The target is bacterial 2-amino-4-hydroxy-6-hydroxymethyldihydropteridine pyrophosphokinase, an enzyme of folate biosynthesis. The site considered here spans helices, strands and loops, and mixes acidic side chains and arginines with nonpolar and aromatic surfaces.

Target sequence: MATNIRFSLLLLGSNVDADRNLETGFRMLSEQFTIGSKSPIYQSPPVGAPGTSDFLNQAVIIDDPPTYEQLRDQLRSIEALLGRKRSEDLNHPRTIDIDILALADKDLRILNDWPIDEALETFHHAAIPASLIAPDWRFPHSGKTIEETVRSLGPAPEGFLAVR

The binder is a helical miniprotein of 67 residues, starting from this sequence: DYLRRIREILEAARRRPPRPEEQYRLMREMYREIKDLRRRRGESPDARRDYEMGRSAYREFIRTYGQ

Predicted structure:
Amino acid sequence: MATNIRFSLLLLGSNVDADRNLETGFRMLSEQFTIGSKSPIYQSPPVGAPGTSDFLNQAVIIDDPPTYEQLRDQLRSIEALLGRKRSEDLNHPRTIDIDILALADKDLRILNDWPIDEALETFHHAAIPASLIAPDWRFPHSGKTIEETVRSLGPAPEGFLAVR
Amino acid sequence: DYLRRIREILEAARRRPPRPEEQYRLMREMYREIKDLRRRRGESPDARRDYEMGRSAYREFIRTYGQ
């Protein structure tokens, strides 16, 4: 058991029946894990594909998660269950993504022993919801907080907004 | 070759830097490829190497052409 991990910051995303799939995904998380907090849901426009639905994202903190590998496997199982309902077409995107953005210790230091999702420092769709629930989590290499990183990203792209 | 699209984007950007409206789209495209690589990284040493190479290329793109 990884004894220094105290929190996991997750990002839920969907562009297929997105309100329902985010709600179902969150409910399944709450059945398996202790939820510390969740962000508002944010909408961003689709990239380059006319006729596709907007993406919805929501950040969630899990308190006292299991090991990284157990967390990853349980998240993959949730994704498969929701994607399996729509998986007969190999070309369809997944109905939900649940990504591990970062893991932190009890002092809110982001741990570098596991992958930190690049979107946390590079995309508003991850950084903004994360900053609302984990503003003080601190990156190991820069010493900046998530909130400071959001300020450095500049204005969000057109069409990006909180919707619930 | 899971790295092909990421390398194509980076090499094209080196020849002709993308305009701002293209930068965001290319970042999103590379990021989607990196998500797939990350999900596979535990499958083998080769998959881990692919992830790390893709991540390195993405960071170069962001550093050079991102906001």

All structures and binding effects described here are inferred by computation rather than observed in experiments.

At the start, binder helix 2 runs from the target's Val47 and Phe123 toward its Pro115 and Arg76, while binder helix 3 lies against the target's Glu118 and Thr122. Each mutant adds one mutation to the best design so far and is compared with that design.

## Mutant 1: Arg32Tyr

The binder with Arg32Tyr is predicted to be comparable to the starting design. Arg32, on helix 2, only grazes the target's Val47, whereas tyrosine rests against both Val47 and Arg94. Elsewhere, binder Glu29 gains packing with target Leu90, but binder Arg38 and Arg41 lose theirs with target Asp117 and Pro115, respectively. Gains and losses may cancel, and the mutation is not kept.

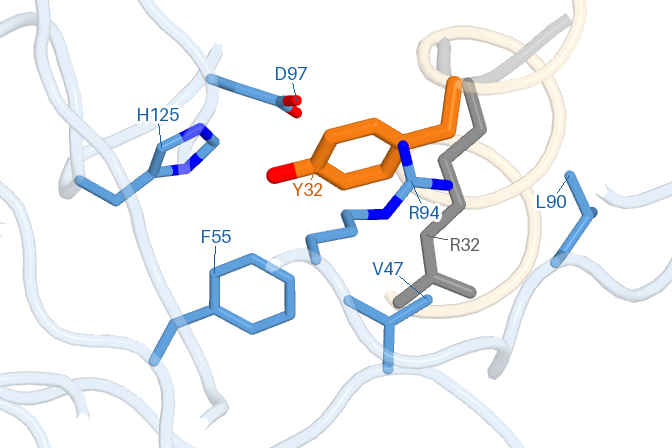
Arg32Tyr, with the old side chain in gray, the new one in orange, and target residues including Val47, Leu90 and Arg94 in blue. Here and below, any dashes link polar atoms that lie close in one sampled model; the description keeps to bonds found in a majority of the models.

## Mutant 2: Arg39Gln

Predicted binding to the target is reduced after Arg39Gln. Arg39, on helix 2, sits among mixed charges: it forms salt bridges with the target's Glu79 and Asp99 but lies close to its Arg76 and Arg94. Neutral glutamine cannot form salt bridges, though the mutant has no reliable modelled arrangement to show what it does instead.

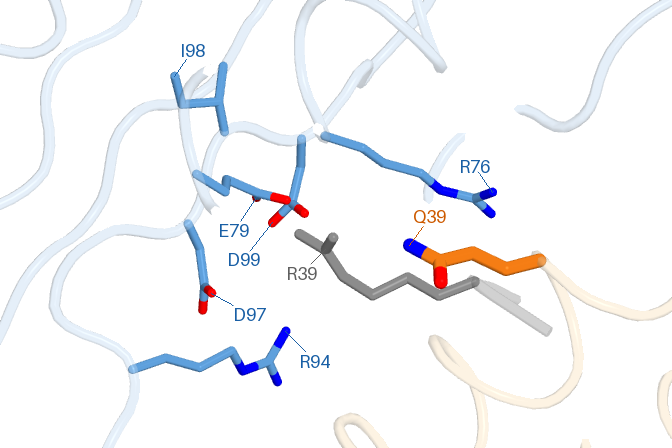
Arg39Gln among target residues Arg76, Glu79, Arg94 and Asp99.

## Mutant 3: Arg59Lys

Arg59Lys yields a binder that is expected to grip the target less firmly than the starting design. Arg59, on helix 3, forms a salt bridge with the target's Glu118. Lysine keeps the charge but is shorter and lacks arginine's broad guanidinium group, so it may pair less well. The mutant's placement is too uncertain to confirm this.

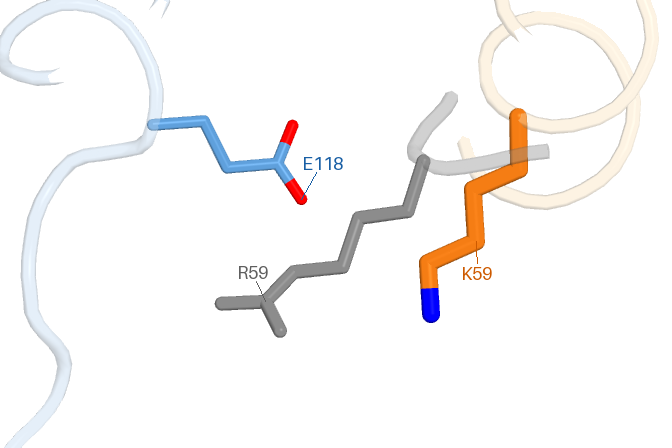
Arg59Lys beside target residue Glu118.

## Mutant 4: Arg39Ala

Arg39Ala, applied to the starting design, is predicted to yield a looser binder. Alanine removes the positive charge near the target's Arg76 and Arg94, but also the salt bridges to its Glu79 and Asp99. No dependable structure emerges, yet together with glutamine this suggests that merely neutralizing the position costs more than it saves.

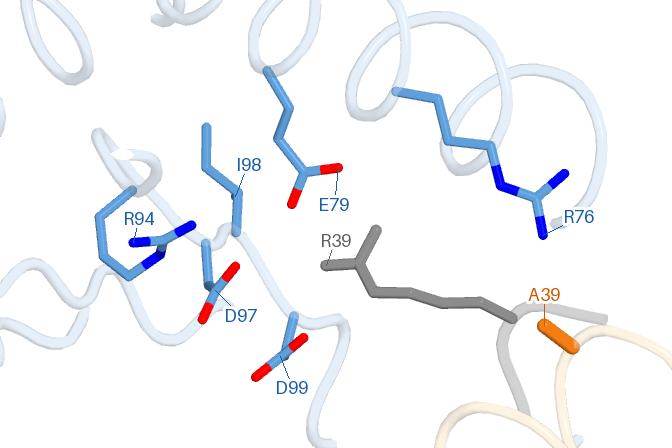
Arg39Ala with target residues Arg76, Glu79, Arg94 and Asp99.

## Mutant 5: Tyr24Phe

Against the starting design, Tyr24Phe is predicted to leave binding about the same. Either ring at this helix 2 position lies against the target's Phe123. The two residues differ only by a hydroxyl, so the ring appears to be the part that makes the contact. Tyr24 stays.

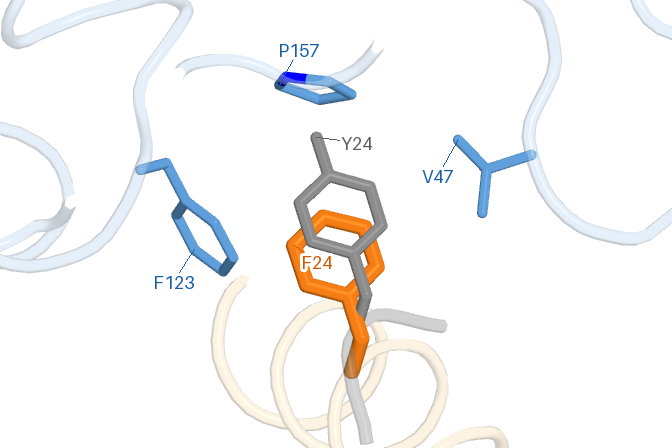
Tyr24Phe with target residues Val47, Phe123 and Pro157.

## Mutant 6: Arg41Lys

The binder with Arg41Lys is a weaker predicted hit than the starting design. Arg41, toward the end of helix 2, leans on the target's Pro115 and makes no salt bridge. Preserving its charge is not enough, perhaps because lysine offers the proline less flat surface. The new contacts cannot be assigned with confidence.

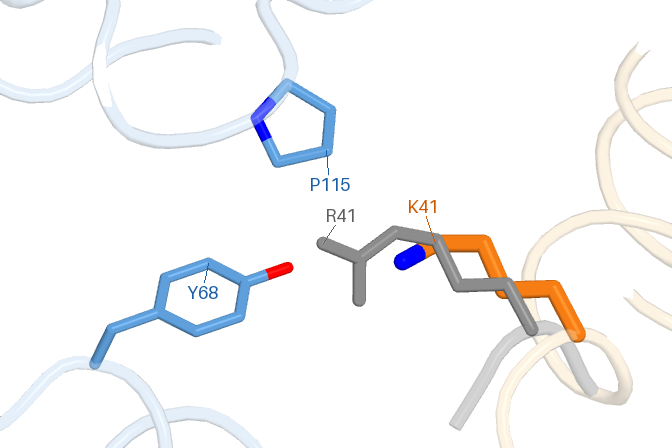
Arg41Lys near target residues Tyr68 and Pro115.

## Mutant 7: Arg25Val

Computed binding is essentially unchanged after Arg25Val. On helix 2, Arg25 hardly reaches the target's Val47, while valine makes a nonpolar contact with it. Binder Asp36 also gains a salt bridge with target Arg86, but binder Arg39 comes near the like charge of target Arg84. These changes bring no evident net benefit, and the starting design remains the best so far.

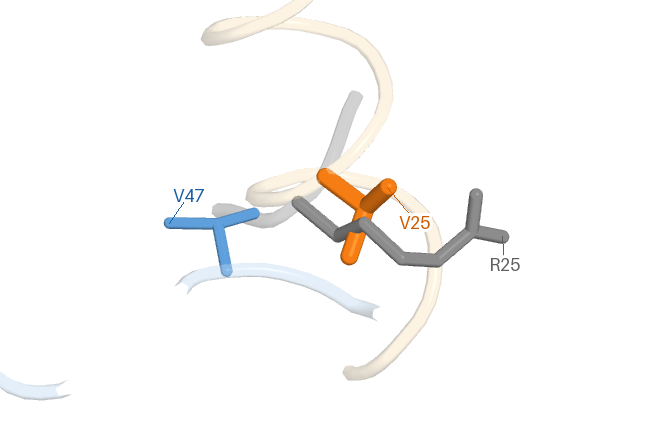
Arg25Val beside target residue Val47.

## Mutant 8: Arg41Tyr

Arg41Tyr yields a binder that is predicted to grip the target more firmly than the starting design. Tyrosine keeps the packing against the target's Pro115 and adds a backbone hydrogen bond with its Arg72. Nearby, binder Glu43 gains a salt bridge with target Arg76.

Aromatic faces pair well with proline rings, which could explain why tyrosine helps where lysine does not, although the new polar contacts may also contribute. Arg41Tyr is carried forward.

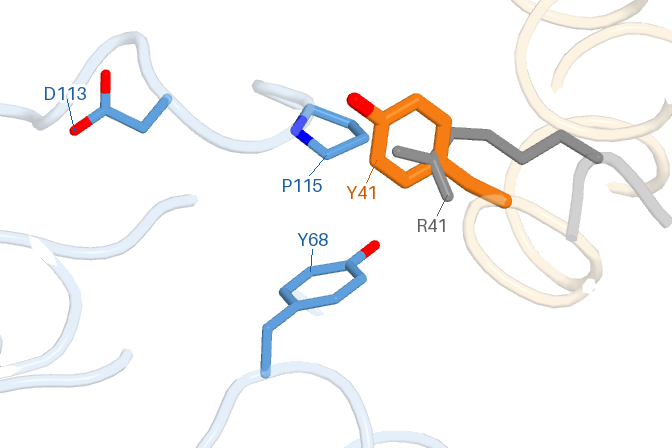
Arg41Tyr with target residues Tyr68, Asp113 and Pro115.

## Mutant 9: Tyr51Val

Tyr51Val, applied to the best design so far, is expected to loosen binding. Tyr51 covers the target's Pro115 from helix 3, and the smaller valine scarcely meets it. Binder Tyr41 gains contact with target Tyr68, and binder Arg55 with target Pro115 and Ile116, but these apparently do not make up for the missing ring.

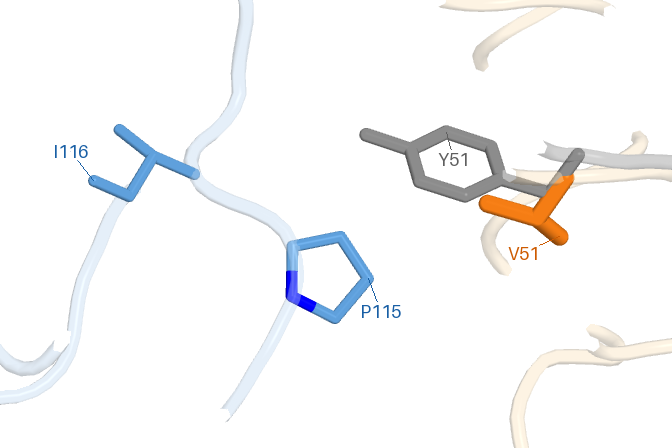
Tyr51Val near target residues Pro115 and Ile116.

## Mutant 10: Arg39Lys

Against the best design so far, Arg39Lys is predicted to make a far poorer binder. In this background, arginine and lysine both form salt bridges with the target's Glu79, Asp97 and Asp99, and both sit near its Arg94. The contacts do not explain the large drop. Even a substitution that preserves charge and partners can be costly.

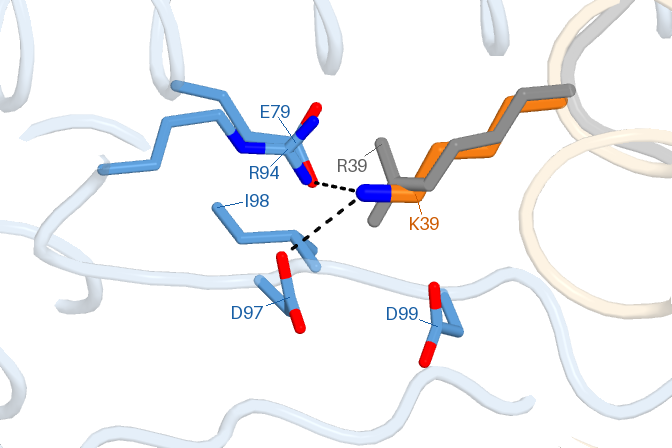
Arg39Lys among target residues Glu79, Arg94, Asp97 and Asp99.

## Mutant 11: Tyr31Gln

The binder with Tyr31Gln is computed to be a much weaker hit than the best design so far. Tyr31, in the middle of helix 2, hydrogen-bonds to the target's Asp117 and nestles against that residue, Ala119 and Phe123. Glutamine can form hydrogen bonds but has no ring. Lost packing is a plausible cause, although the mutant cannot be placed reliably.

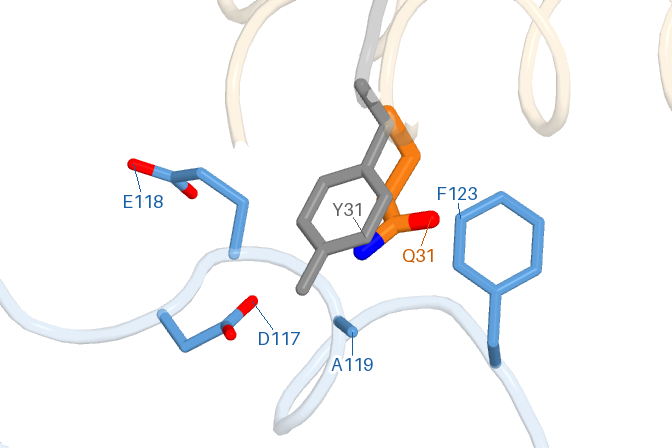
Tyr31Gln with target residues Asp117, Glu118, Ala119 and Phe123.

## Mutant 12: Tyr31Ile

Predicted binding is greatly reduced after Tyr31Ile. Isoleucine is nonpolar, but it is branched rather than flat and has no hydroxyl for the target's Asp117. This complex is also uncertain in structure. The outcome suggests that hydrophobicity alone cannot replace tyrosine's shape and polar tip.

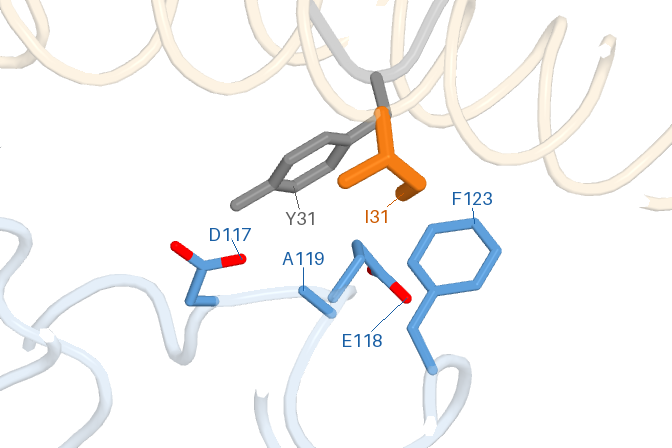
Tyr31Ile with target residues Asp117, Glu118, Ala119 and Phe123.

## Mutant 13: Arg28Phe

Arg28Phe yields a binder that is expected to hold the target far more firmly than the best design so far. In that design, Arg28 on helix 2 packs only against the target's Phe123, whereas phenylalanine engages both Phe123 and Val47. A nonpolar ring probably suits these hydrophobic loop residues better than a charged side chain does.

Changes further along the helix may add to the gain: binder Ile34 meets target Glu118, and binder Arg38 hydrogen-bonds to the backbone of target Ile100 and Pro115. Arg28Phe is carried forward alongside Arg41Tyr.

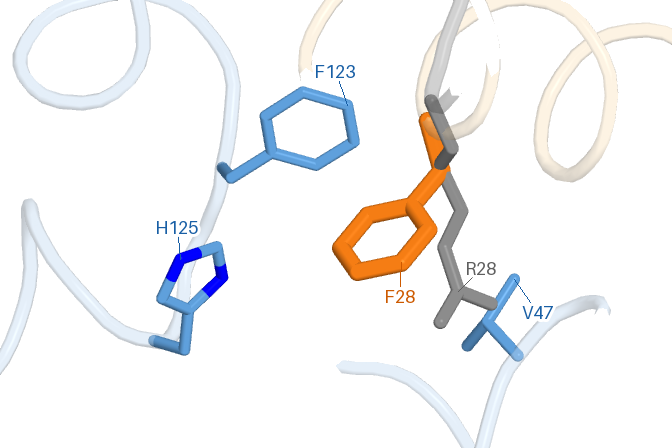
Arg28Phe with target residues Val47, Phe123 and His125.

## Mutant 14: Tyr31Trp

Tyr31Trp, added to this new best design, gives a looser binder in the prediction. Tryptophan keeps the hydrogen bond to the target's Asp117 and the contacts with Ala119 and Phe123, but trades packing on Asp117 and Glu118 for His125. The contacts just gained by binder Ile34 and Arg38 disappear. The larger ring seems to preserve part of tyrosine's role while disturbing the fit nearby.

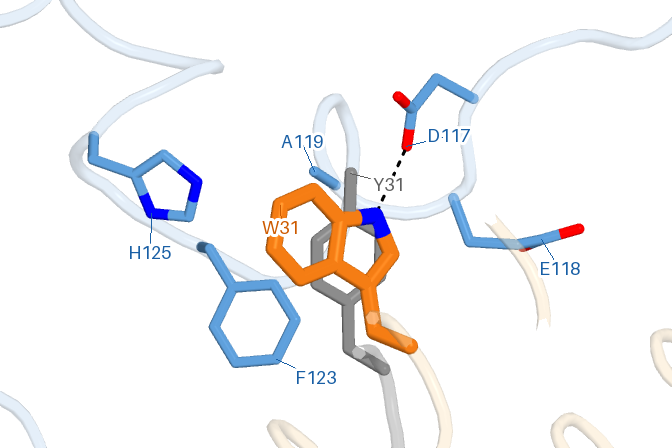
Tyr31Trp with target residues Asp117, Ala119, Phe123 and His125.

## Mutant 15: Arg39Asp

Against the best design so far, Arg39Asp is predicted to make a better binder. Reversing the charge gives up the salt bridges to the target's Glu79 and Asp99, but removes the repulsion near its Arg94 and creates a salt bridge with its Arg76. The backbone hydrogen bond moves from target Arg76 to Arg72.

Elsewhere, binder Met27 gains contact with target Thr122, and binder Arg38 with target Tyr68. Binder Ile34 loses its packing, and binder Lys35 and Glu43 lose salt bridges to target Asp97 and Arg76, respectively.

Aspartate may help because it turns a repelling neighbor into a partner, which glutamine, alanine and lysine cannot do through charge. Those mutants have different backgrounds, however, so the comparison is imperfect. Arg39Asp is carried forward.

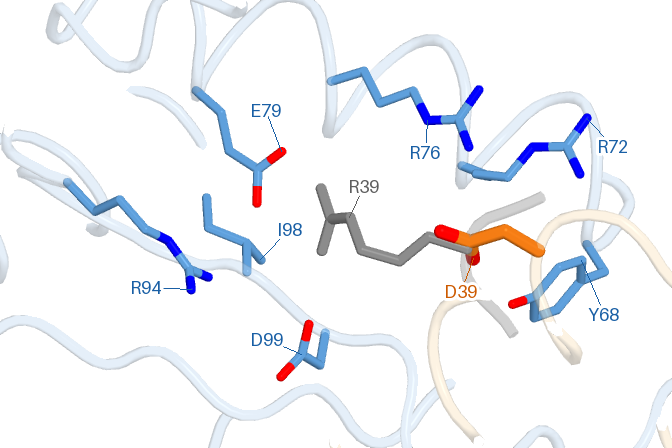
Arg39Asp among target residues Arg72, Arg76, Glu79, Arg94 and Asp99.

## Mutant 16: Arg38Tyr

The binder with Arg38Tyr is predicted to be far weaker than the best design so far. From helix 2, Arg38 forms a salt bridge with the target's Asp117, a hydrogen bond to Tyr68, and backbone-mediated hydrogen bonds with Ile100, Trp114 and Pro115. Tyrosine retains only the Tyr68 bond and packing against Pro115, and binder Met27, Asp39 and Tyr41 also lose contacts. A neutral hydroxyl seems unable to replace a charged group that donates hydrogen bonds in several directions.

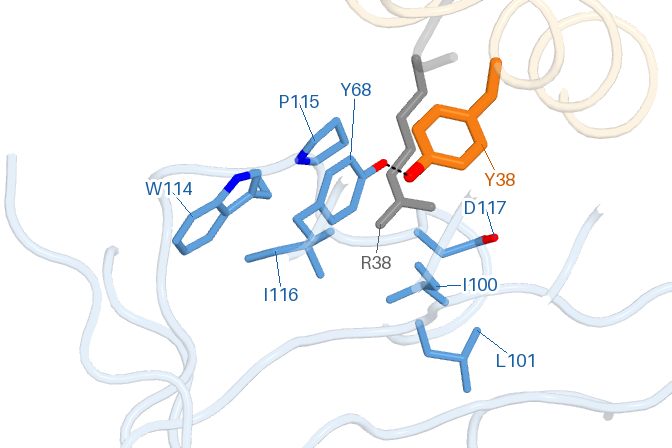
Arg38Tyr with target residues Tyr68, Ile100, Trp114, Pro115 and Asp117.

## Mutant 17: Arg38Thr

Modelled binding falls sharply after Arg38Thr. The short threonine touches the target's Pro115 but reproduces none of arginine's polar network, and binder Met27 and Tyr41 again lose their packing with target Thr122 and Trp114. Since both a large and a small neutral residue fare badly, the position probably needs arginine's combination of reach, charge and hydrogen bonding.

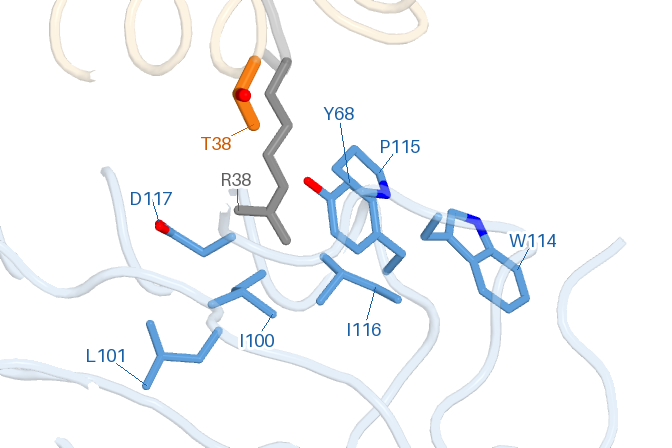
Arg38Thr with target residues Tyr68, Ile100, Trp114, Pro115 and Asp117.

## Mutant 18: Arg55Ser

Arg55Ser yields a binder with a weaker predicted grip than the best design so far. Arg55, on helix 3, lies along the target's Glu118 and forms a salt bridge with it, while serine offers only a hydrogen bond. Binder Arg38 now pairs with Glu118 and loses its hold on target Tyr68 and Ile100. The cost may therefore be partly local and partly a disturbance of Arg38.

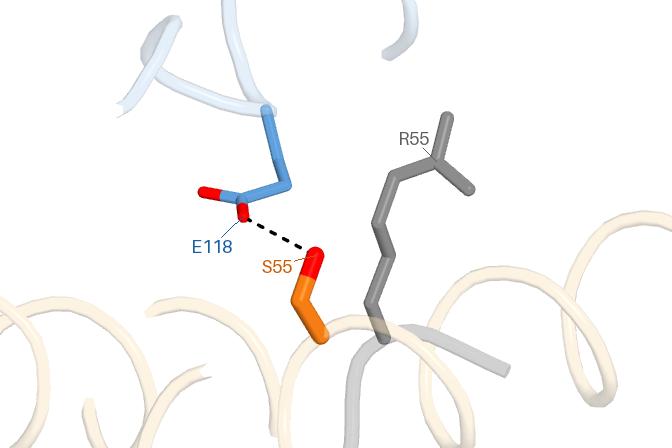
Arg55Ser beside target residue Glu118.

## Mutant 19: Tyr58Leu

Tyr58Leu, applied to the best design so far, is computed to yield a much looser binder. Tyr58, on helix 3, rests on the target's Glu118 and Thr122 and hydrogen-bonds to the latter. Leucine keeps only the Glu118 contact. The binder also shifts on the target, with its Met27 and Arg38 losing contacts while its Lys35 and Asp39 gain others. This suggests that tyrosine's reach to Thr122 helps seat the whole binder.

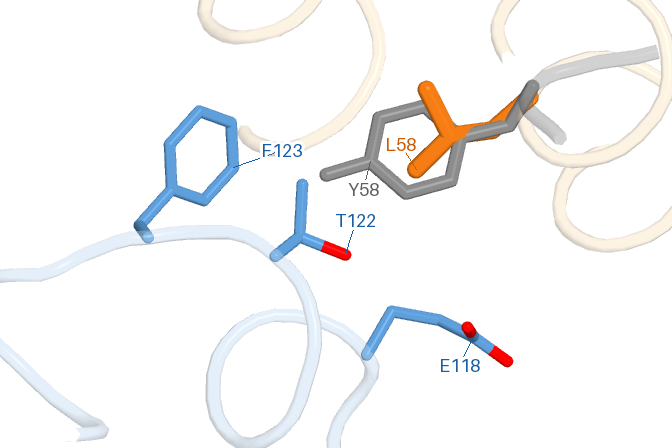
Tyr58Leu with target residues Glu118, Thr122 and Phe123.

## The final design

The best design overall combines Arg28Phe, Arg39Asp and Arg41Tyr, and is predicted to bind far better than the start, with a confidently modelled interface.

Final sequence: DYLRRIREILEAARRRPPRPEEQYRLMFEMYREIKDLRDRYGESPDARRDYEMGRSAYREFIRTYGQ

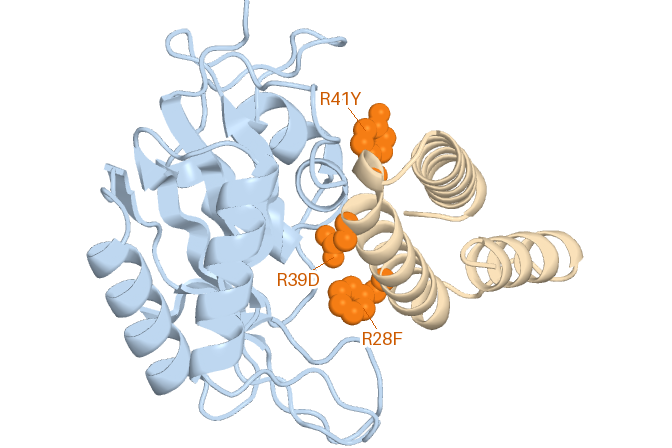
The whole final complex, with the target in pale blue, the binder in pale orange, and side chains that differ from the start as orange spheres.

## What this target wants from a binder

The predictions favor aromatic rings against the target's nonpolar loop surfaces. Its Val47 and Phe123 suit phenylalanine at binder position 28, with either tyrosine or phenylalanine at 24. Its Pro115 suits tyrosines at binder positions 41 and 51. Extra contact with Val47 from binder position 25 or 32 brings no clear gain.

Where packing and hydrogen bonding meet, the predictions favor binder Tyr31 for target Asp117 and Phe123, and binder Tyr58 for target Thr122. Among charged residues, they favor binder Arg38 for target Asp117 and the nearby backbone, and binder Arg55 and Arg59 for target Glu118. With Phe28 and Tyr41 in place, binder position 39 does best with aspartate, facing target Arg76.

The changes to avoid, by these predictions, are replacing binder Tyr31 or Arg38, swapping the rings at 51 or 58 for smaller aliphatic side chains, shortening Arg55, merely neutralizing position 39, and treating lysine as interchangeable with arginine at 39, 41 or 59.